Designing a minibinder for a DbpA-like RNA binding protein

The target is a DbpA-like RNA binding protein from Bacilli.

Target sequence: MQAPSEVDVGQGLDDFQRKINVGVELKKDRREQLNKQIMKLNFNGGKKKKFRAVDFVGTIAKLEGVTADDIGIITILDHATDVEILNGKGSLVLELMKNTTVKGKQLKVRRGNK

Starting binder: SPEDEGIEPDEAANIGWDFLEDDEDYEDAKSPKGIAKAERAFRILRRIYEEGKWDEPAELAELLEKMEKKLAELA

Co-folded model of the target and the binder:
Amino acid sequence: MQAPSEVDVGQGLDDFQRKINVGVELKKDRREQLNKQIMKLNFNGGKKKKFRAVDFVGTIAKLEGVTADDIGIITILDHATDVEILNGKGSLVLELMKNTTVKGKQLKVRRGNK
Amino acid sequence: SPEDEGIEPDEAANIGWDFLEDDEDYEDAKSPKGIAKAERAFRILRRIYEEGKWDEPAELAELLEKMEKKLAELA
């Protein structure tokens, strides 16, 4: 079991601990940059409402400022559809989809849990 | 369990919010089936919250609190 990320080491880092912390910080920062470019959106419609991936691609790719290249993995579940939005456009798509229908139905959209 | 394998975290959250907001496709919310569906989602979400597996715990806590209140009102 790896220790939690919130190790309380207090003050007084030595050279060894300082080098470890710098390495961890760099990896964490790069991961945070990648995460900022990808946002998962969660729609309250899935297989039970007869939605398919093409319904979301067809709608989202037509939004102003958005193309099919901005859409990542689409996961169709029974009660949800999760859509990855790439290239830092997640917030744009999230706001636009609050007032855009998919297959003629207005779905509620929220940021999905990663 | 098979029931747990059939509902992903984001699905459970949607069930919870649809239940709270009386979503048009959740019009069975006051029926025994609708209540049971919300109770299942609540149990899944509570476990996720207790295990710390939600990106925004305060958001999940709000959802759980509202669901618990509405379920108690319907009991």
């Amino acid at each position: 079991m790896q220790a939690p990320s919130e190790v309380d080491v207090g003050q007084g880092l030595d050279d060894f601990q300082r080098k470890i912390n710098v390495g961890v910080e760099l990896k964490k920062d790069r991961r945070e940059q990648l995460n900022k470019q990808i946002m998962k959106l969660n729609f309250n419609g899935g297989k039970k409402k007869k939605f398919r991936a093409v319904d979301f691609v067809g709608t989202i790719a037509k939004l102003e400022g958005v193309t099919a290249d901005d859409i990542g993995i689409i996961t169709i579940l029974d009660h949800a559809t999760d859509v990855e939005i790439l290239n830092g456009k997640g917030s744009l798509v999230l706001e636009l989809m609050k007032n855009t229908t998919v297959k003629g139905k207005q779905l509620k959209v929220r940021r999905g849990n990663k | 369990s098979p029931e747990d394998e059939g509902i992903e975290p984001d699905e459970a959250a949607n069930i919870g919010w649809d239940f709270l907001e009386d979503d048009e496709d959740y019009e069975d919310a006051k029926s025994p089936k609708g209540i049971a569906k919300a109770e299942r989602a609540f149990r899944i979400l509570r476990r996720i919250y207790e295990e710390g597996k939600w990106d925004e715990p305060a958001e999940l806590a709000e959802l759980l609190e509202k669901m618990e209140k509405k379920l108690a009102e319907l009991a």

Nothing here is measured in a lab: every structure and every effect is a computer prediction.

1. The first variant makes three binder changes: Glu11→Gln, Glu21→Val and Glu24→Lys. Glu11, in helix 1, lies against the target's Leu77 and His79, while the two loop glutamates form salt bridges with target Lys105, Lys108 and Arg110. Predicted binding is far weaker than for the starting design, which remains the baseline. No reliable pose emerges, plausibly because acids facing a basic surface are lost.

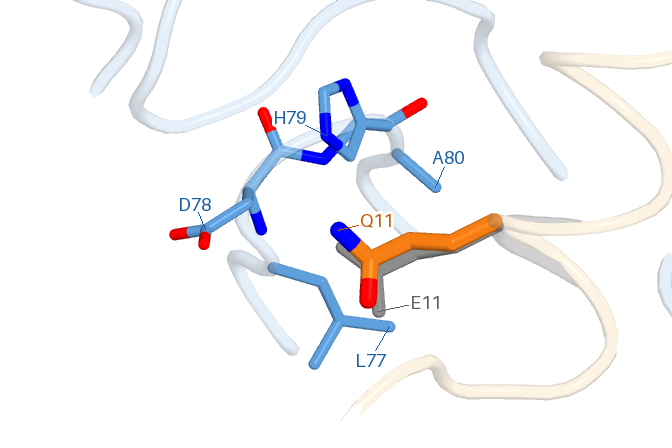
Glu11→Gln overlaid on the earlier pose near target Leu77 to Ala80, with the old side chain gray, the new one orange and target residues blue. Throughout, dashed lines are the polar contacts of just the one model drawn; the description keeps to bonds found in a majority of the models.

2. Asp10→Ser and Ala13→Val both fall in helix 1. Asp10 pairs with target Lys40 but sits near the target's acidic Asp82; Ala13 has no lasting contact. Predicted binding becomes far stronger, and both changes enter the baseline. Ser10 hydrogen-bonds to target Asp82 and, through its backbone, to target Asn42, which Val13 grazes. Replacing repulsion with a hydrogen bond probably helps, though neither change is tested alone.

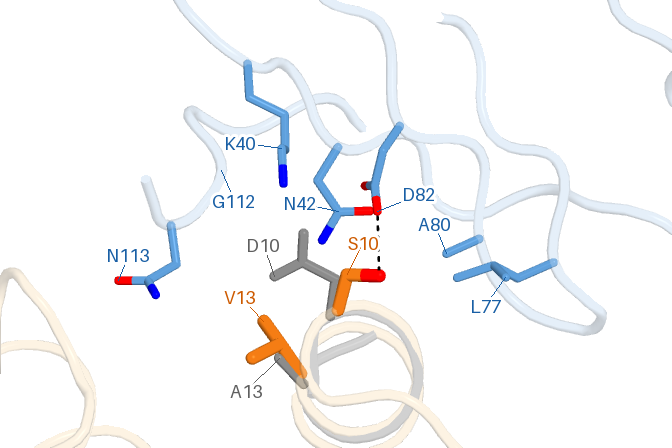
Asp10→Ser and Ala13→Val beside target Lys40, Asn42 and Asp82.

3. Lys33→Glu reverses a charge in helix 2, at a position with no steady target partner. The result is much weaker predicted binding. Glu33 finds no partner either, and binder Asp55 stops resting against target Lys114. The contacts do not explain so large a loss.

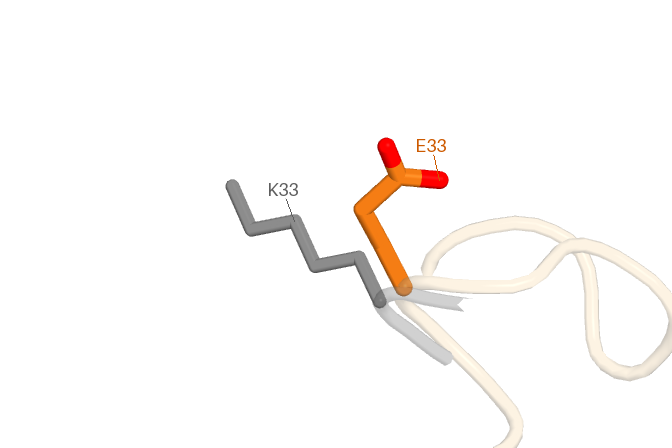
Lys33→Glu, with no target residue close enough to draw.

4. Asp28→Glu lengthens a loop residue without stable contacts, and Lys37→Leu replaces a helix 2 residue that brushes target His79. Predicted binding is weaker. Glu28 gains a salt bridge to target Lys48 and Leu37 still brushes His79, but binder Ser10 loses both hydrogen bonds, which may outweigh the gain.

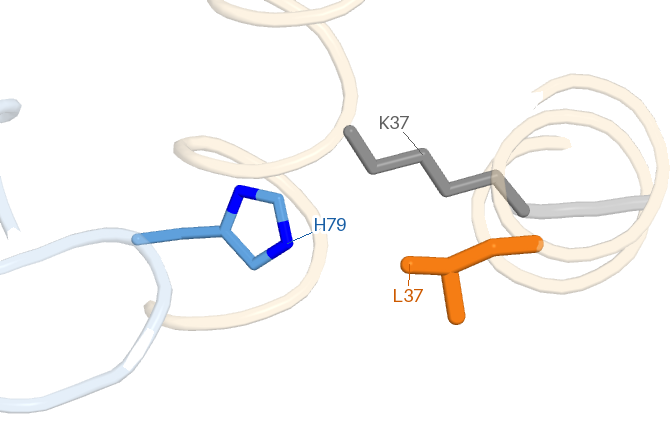
Lys37→Leu beside target His79.

5. Asp28→Glu now comes alone, again replacing an aspartate with no steady partner. Predicted binding weakens sharply, and the binder cannot be placed with confidence. The loop may tolerate the longer acid poorly, and the milder loss in variant 4 suggests that Leu37 partly compensates there.

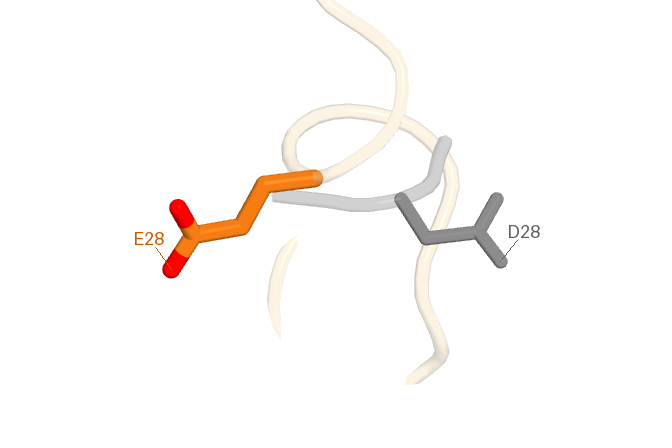
Asp28→Glu overlaid on the earlier pose, with no target residue close enough to draw.

6. Three loop positions change: Glu8→Ser, Glu24→Asn and Asp55→Leu. On the target, Glu8 touches Leu77, Glu24 pairs with Lys105, and Asp55 hydrogen-bonds to Asn113 and Lys114. This variant is predicted to bind far more weakly. Ser8 only skims Leu77, Asn24 has no partner, and Leu55 keeps just a backbone hydrogen bond to Asn113. Any of these losses could contribute.

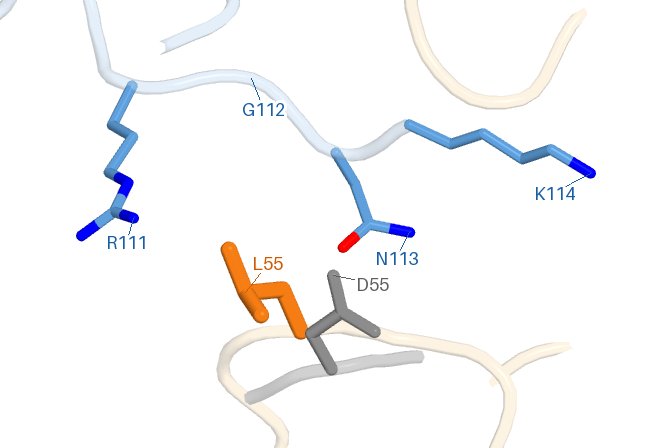
Asp55→Leu near target Arg111 to Lys114.

7. Ser10→Asp is combined with Phe19→Leu and Lys37→Leu. Ser10 bonds to target Asn42 and Asp82, Phe19 in helix 1 has no regular contact, and Lys37 grazes target His79. Predicted binding is far weaker. The pose shifts: Asp10 pairs with target Arg110, Leu37 settles against His79, and binder Glu8 and Glu11 leave target Leu77. The acid may be avoiding Asp82, though the other changes cloud that reading.

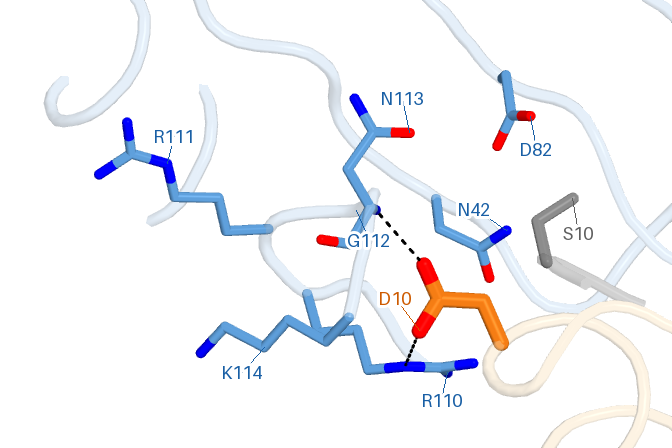
Ser10→Asp among target Asn42, Asp82 and Arg110.

8. Ser10→Phe, Glu21→Asp and Lys37→Leu alter residues that meet the target at Asn42 and Asp82, at Lys108, and lightly at His79, respectively. Much weaker predicted binding follows. Asp21 and Leu37 keep the old contacts, while Phe10 spreads over target Asn42, Arg110, Gly112 and Asn113. Binder Asn14 and Trp17 lose hold of Arg110, perhaps crowded out by the ring.

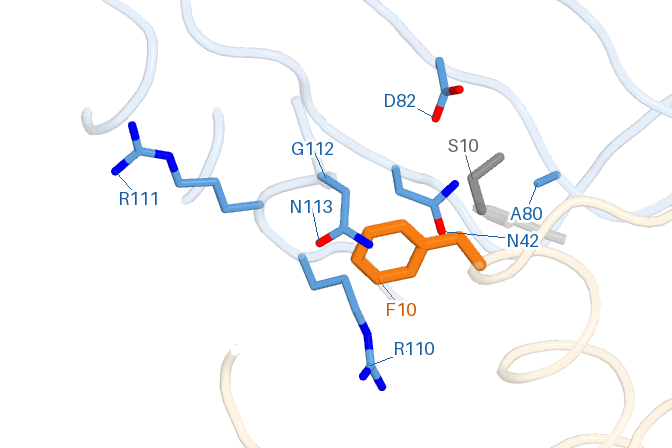
Ser10→Phe among target Asn42, Asp82, Arg110 and Asn113.

9. Ser10→Glu and Asp55→Glu replace the serine bonded to target Asn42 and Asp82 and the aspartate bonded to target Asn113 and Lys114. Predicted binding is far weaker, with no trustworthy pose. Renewed repulsion from Asp82 is one possible cause, and a poor fit of the longer Glu55 is another.

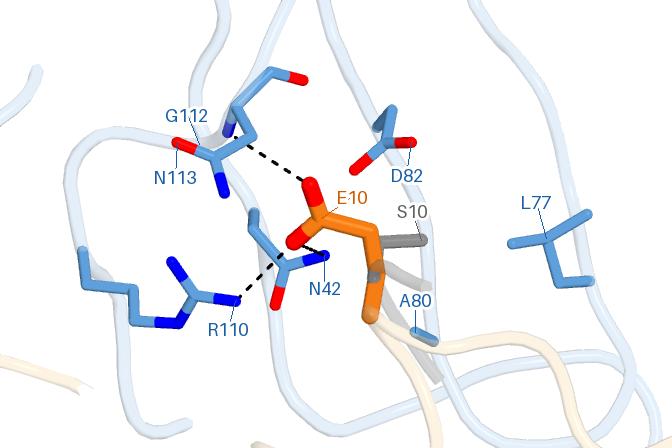
Ser10→Glu near target Asn42, Asp82 and Arg110.

10. Glu21→Trp, Trp54→Ile and Asp55→Trp all lie in loops. Glu21 forms a salt bridge with target Lys108, Trp54 leans on target Asn113, and Asp55 holds target Asn113 and Lys114. The prediction is much weaker binding, without a dependable pose. Bulky rings probably cannot replace the acids' polar contacts, but the three effects cannot be separated.

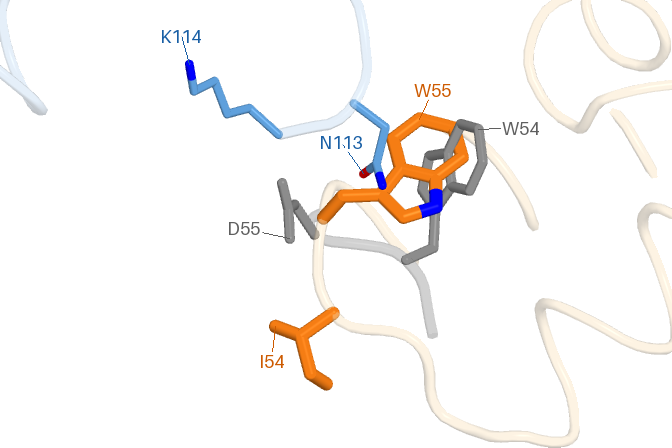
Asp55→Trp and Trp54→Ile overlaid on the earlier pose beside target Asn113 and Lys114.

11. This variant carries Ser10→Asp, Asp18→Glu and Lys53→Tyr. Ser10 bonds to target Asn42 and Asp82, Asp18 in helix 1 bonds to target Asn44, and the loop's Lys53 just reaches target Asn113. Predicted binding comes out far weaker. Asp10 pairs with target Lys40 and Arg110 but lies near Asp82, Glu18 switches to target His79, and Tyr53 remains marginal. Repulsion, and the loss of Arg110 contacts by binder Asn14 and Trp17, may outweigh the new salt bridges.

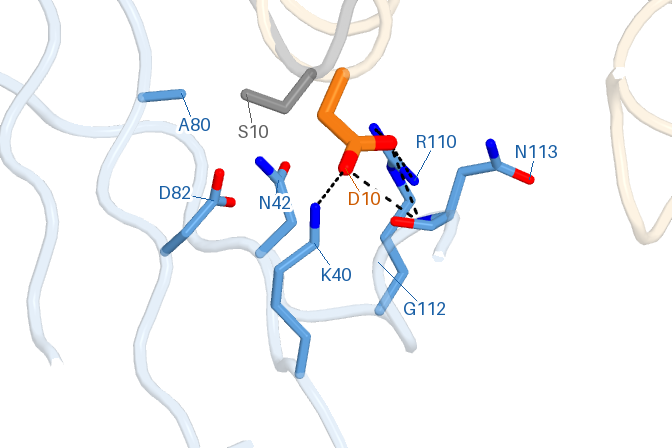
Ser10→Asp among target Lys40, Asn42, Asp82 and Arg110.

12. Helix 2 receives Lys37→Leu, Glu39→Arg and Ile48→Ala. Of the old residues, only Lys37 reaches the target, brushing His79. Predicted binding is stronger, and all three changes join the baseline. Leu37 now rests against His79 and binder Glu11 gains contact with target Ala80, while Arg39 and Ala48 stay off the interface. Leucine may suit the histidine ring, but it also appears in variants predicted to be weaker and cannot take sole credit.

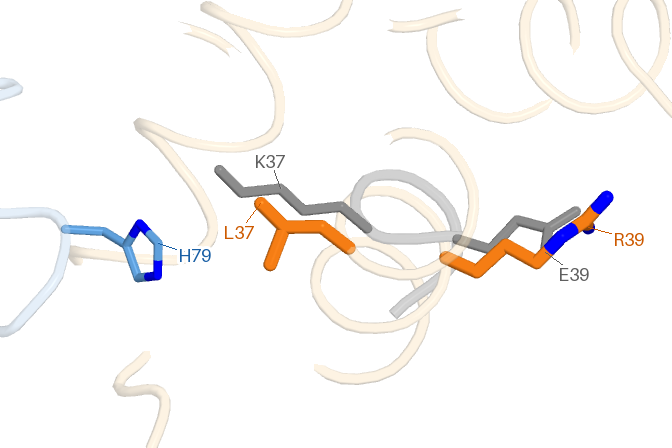
Lys37→Leu and Glu39→Arg, with target His79.

13. Ser10→Ala, Ile15→Lys and Asp23→Glu come together. Ser10 bonds to target Asn42 and Asp82, Ile15 in helix 1 lies against target His79, and the loop's Asp23 pairs with target Lys108. Binding is predicted to be far weaker, and the pose is uncertain. Losing the hydroxyl, putting a charge against His79 or lengthening the acid could each be responsible.

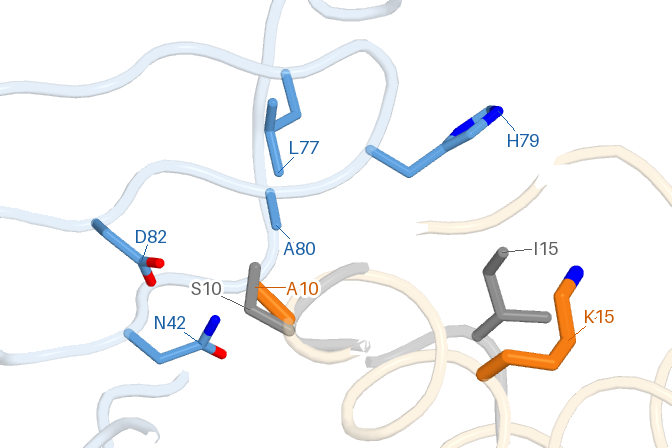
Ser10→Ala and Ile15→Lys near target Asn42, His79 and Asp82.

14. Glu11→Gln is tried alone. Glu11 touches target Leu77, His79 and Ala80 and bonds to the backbone of target Asp78 and His79, close to Asp78's negative charge. Predicted binding weakens. Gln11 keeps the backbone bonds but loses Ala80, and binder Ser10 loses its hydrogen bonds. Removing the repulsion is apparently not enough.

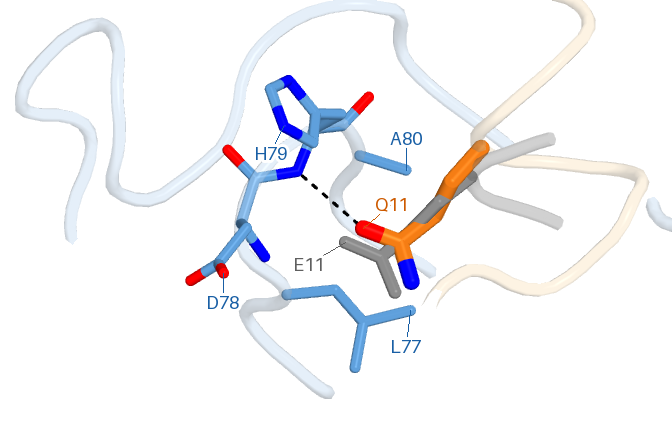
Glu11→Gln beside target Leu77, Asp78, His79 and Ala80.

15. Glu11→Tyr replaces the same glutamate against the target's Leu77 to Ala80 stretch. Predicted binding is stronger, and this becomes the baseline. Tyr11 keeps the packing and backbone bonds without the charge. The pose shifts: binder Ser10 trades its earlier partners for target Asn113, and binder Asn14 gains hydrogen bonds to target Asn44. Since glutamine is also neutral, the benefit probably comes from the ring's fit or the adjusted pose.

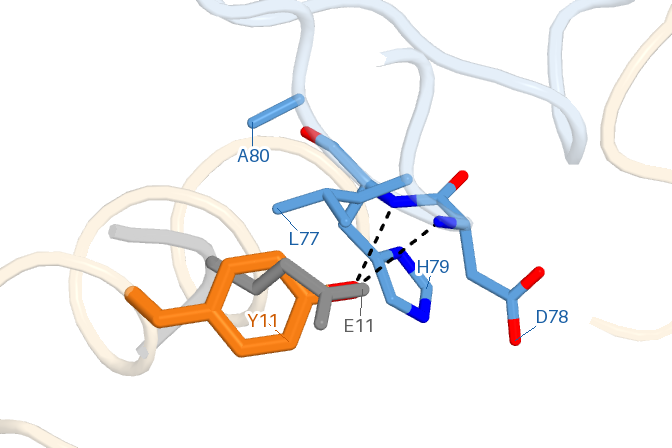
Glu11→Tyr beside target Leu77, Asp78, His79 and Ala80.

16. Asp25→Glu lengthens a loop acid that lies along target Lys49 and Lys50 and pairs with target Lys105. Predicted binding turns much weaker. Glu25 keeps the packing but loses the salt bridge, and binder Ser10 and Asn14 lose their new hydrogen bonds. With charge unchanged, side-chain length seems to matter.

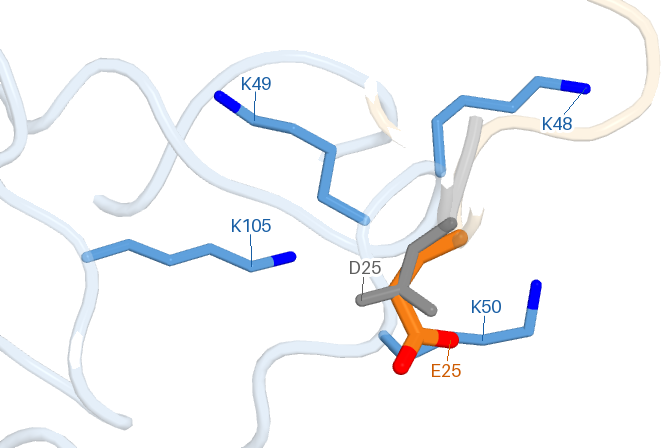
Asp25→Glu among target Lys48, Lys49, Lys50 and Lys105.

17. Trp17→His shrinks a helix 1 ring that rests on target Lys108. Far weaker binding is predicted, and no convincing pose is found. Tryptophan's broad face probably covers the lysine side chain in a way histidine cannot.

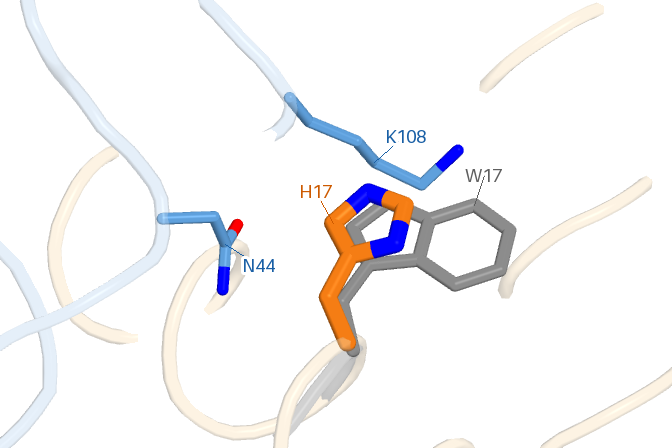
Trp17→His overlaid on the earlier pose near target Asn44 and Lys108.

The best design is variant 15, carrying Asp10→Ser, Glu11→Tyr, Ala13→Val, Lys37→Leu, Glu39→Arg and Ile48→Ala. Its predicted binding is far stronger than the starting design's, and its interface is modelled with confidence.

Final binder: SPEDEGIEPSYAVNIGWDFLEDDEDYEDAKSPKGIALARRAFRILRRAYEEGKWDEPAELAELLEKMEKKLAELA

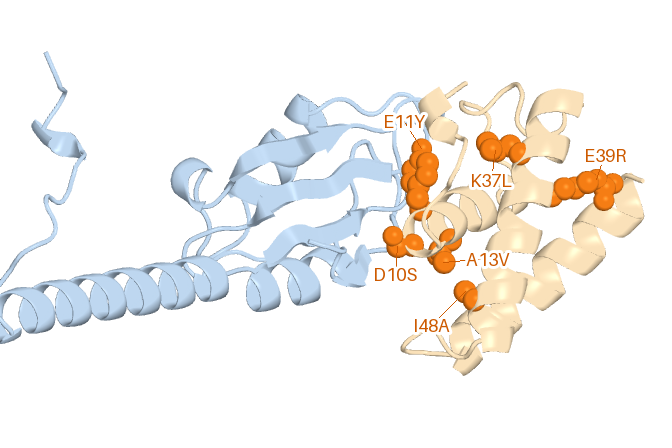
The final complex, with the target pale blue, the binder pale orange and side chains that differ from the start as orange spheres.

The predictions favor a binder whose first helix carries the interface. Position 10 suits a small, neutral hydrogen-bonding residue such as serine, and position 11 suits tyrosine against target Leu77, His79 and Ala80. Binder Asn14 and Asp18 supply hydrogen bonds around target Asn42, Asn44 and His79, while position 17 favors a large aromatic on target Lys108. The binder's Ile15, Tyr26 and Leu37 add nonpolar surface around target His79. After the helix, an acidic binder loop of Glu21, Asp23, Asp25 and Asp28 meets target Lys48, Lys49 and Lys105.

Single binder changes argue against glutamate at 25, 28 or 33, glutamine at 11 and histidine at 17. Combined changes argue, less directly, against acidic or bulky residues at 10 and against stripping acids from the loops, including Asp55. Even where the charge matches the target, the predictions favor keeping the short aspartates at 25 and 28.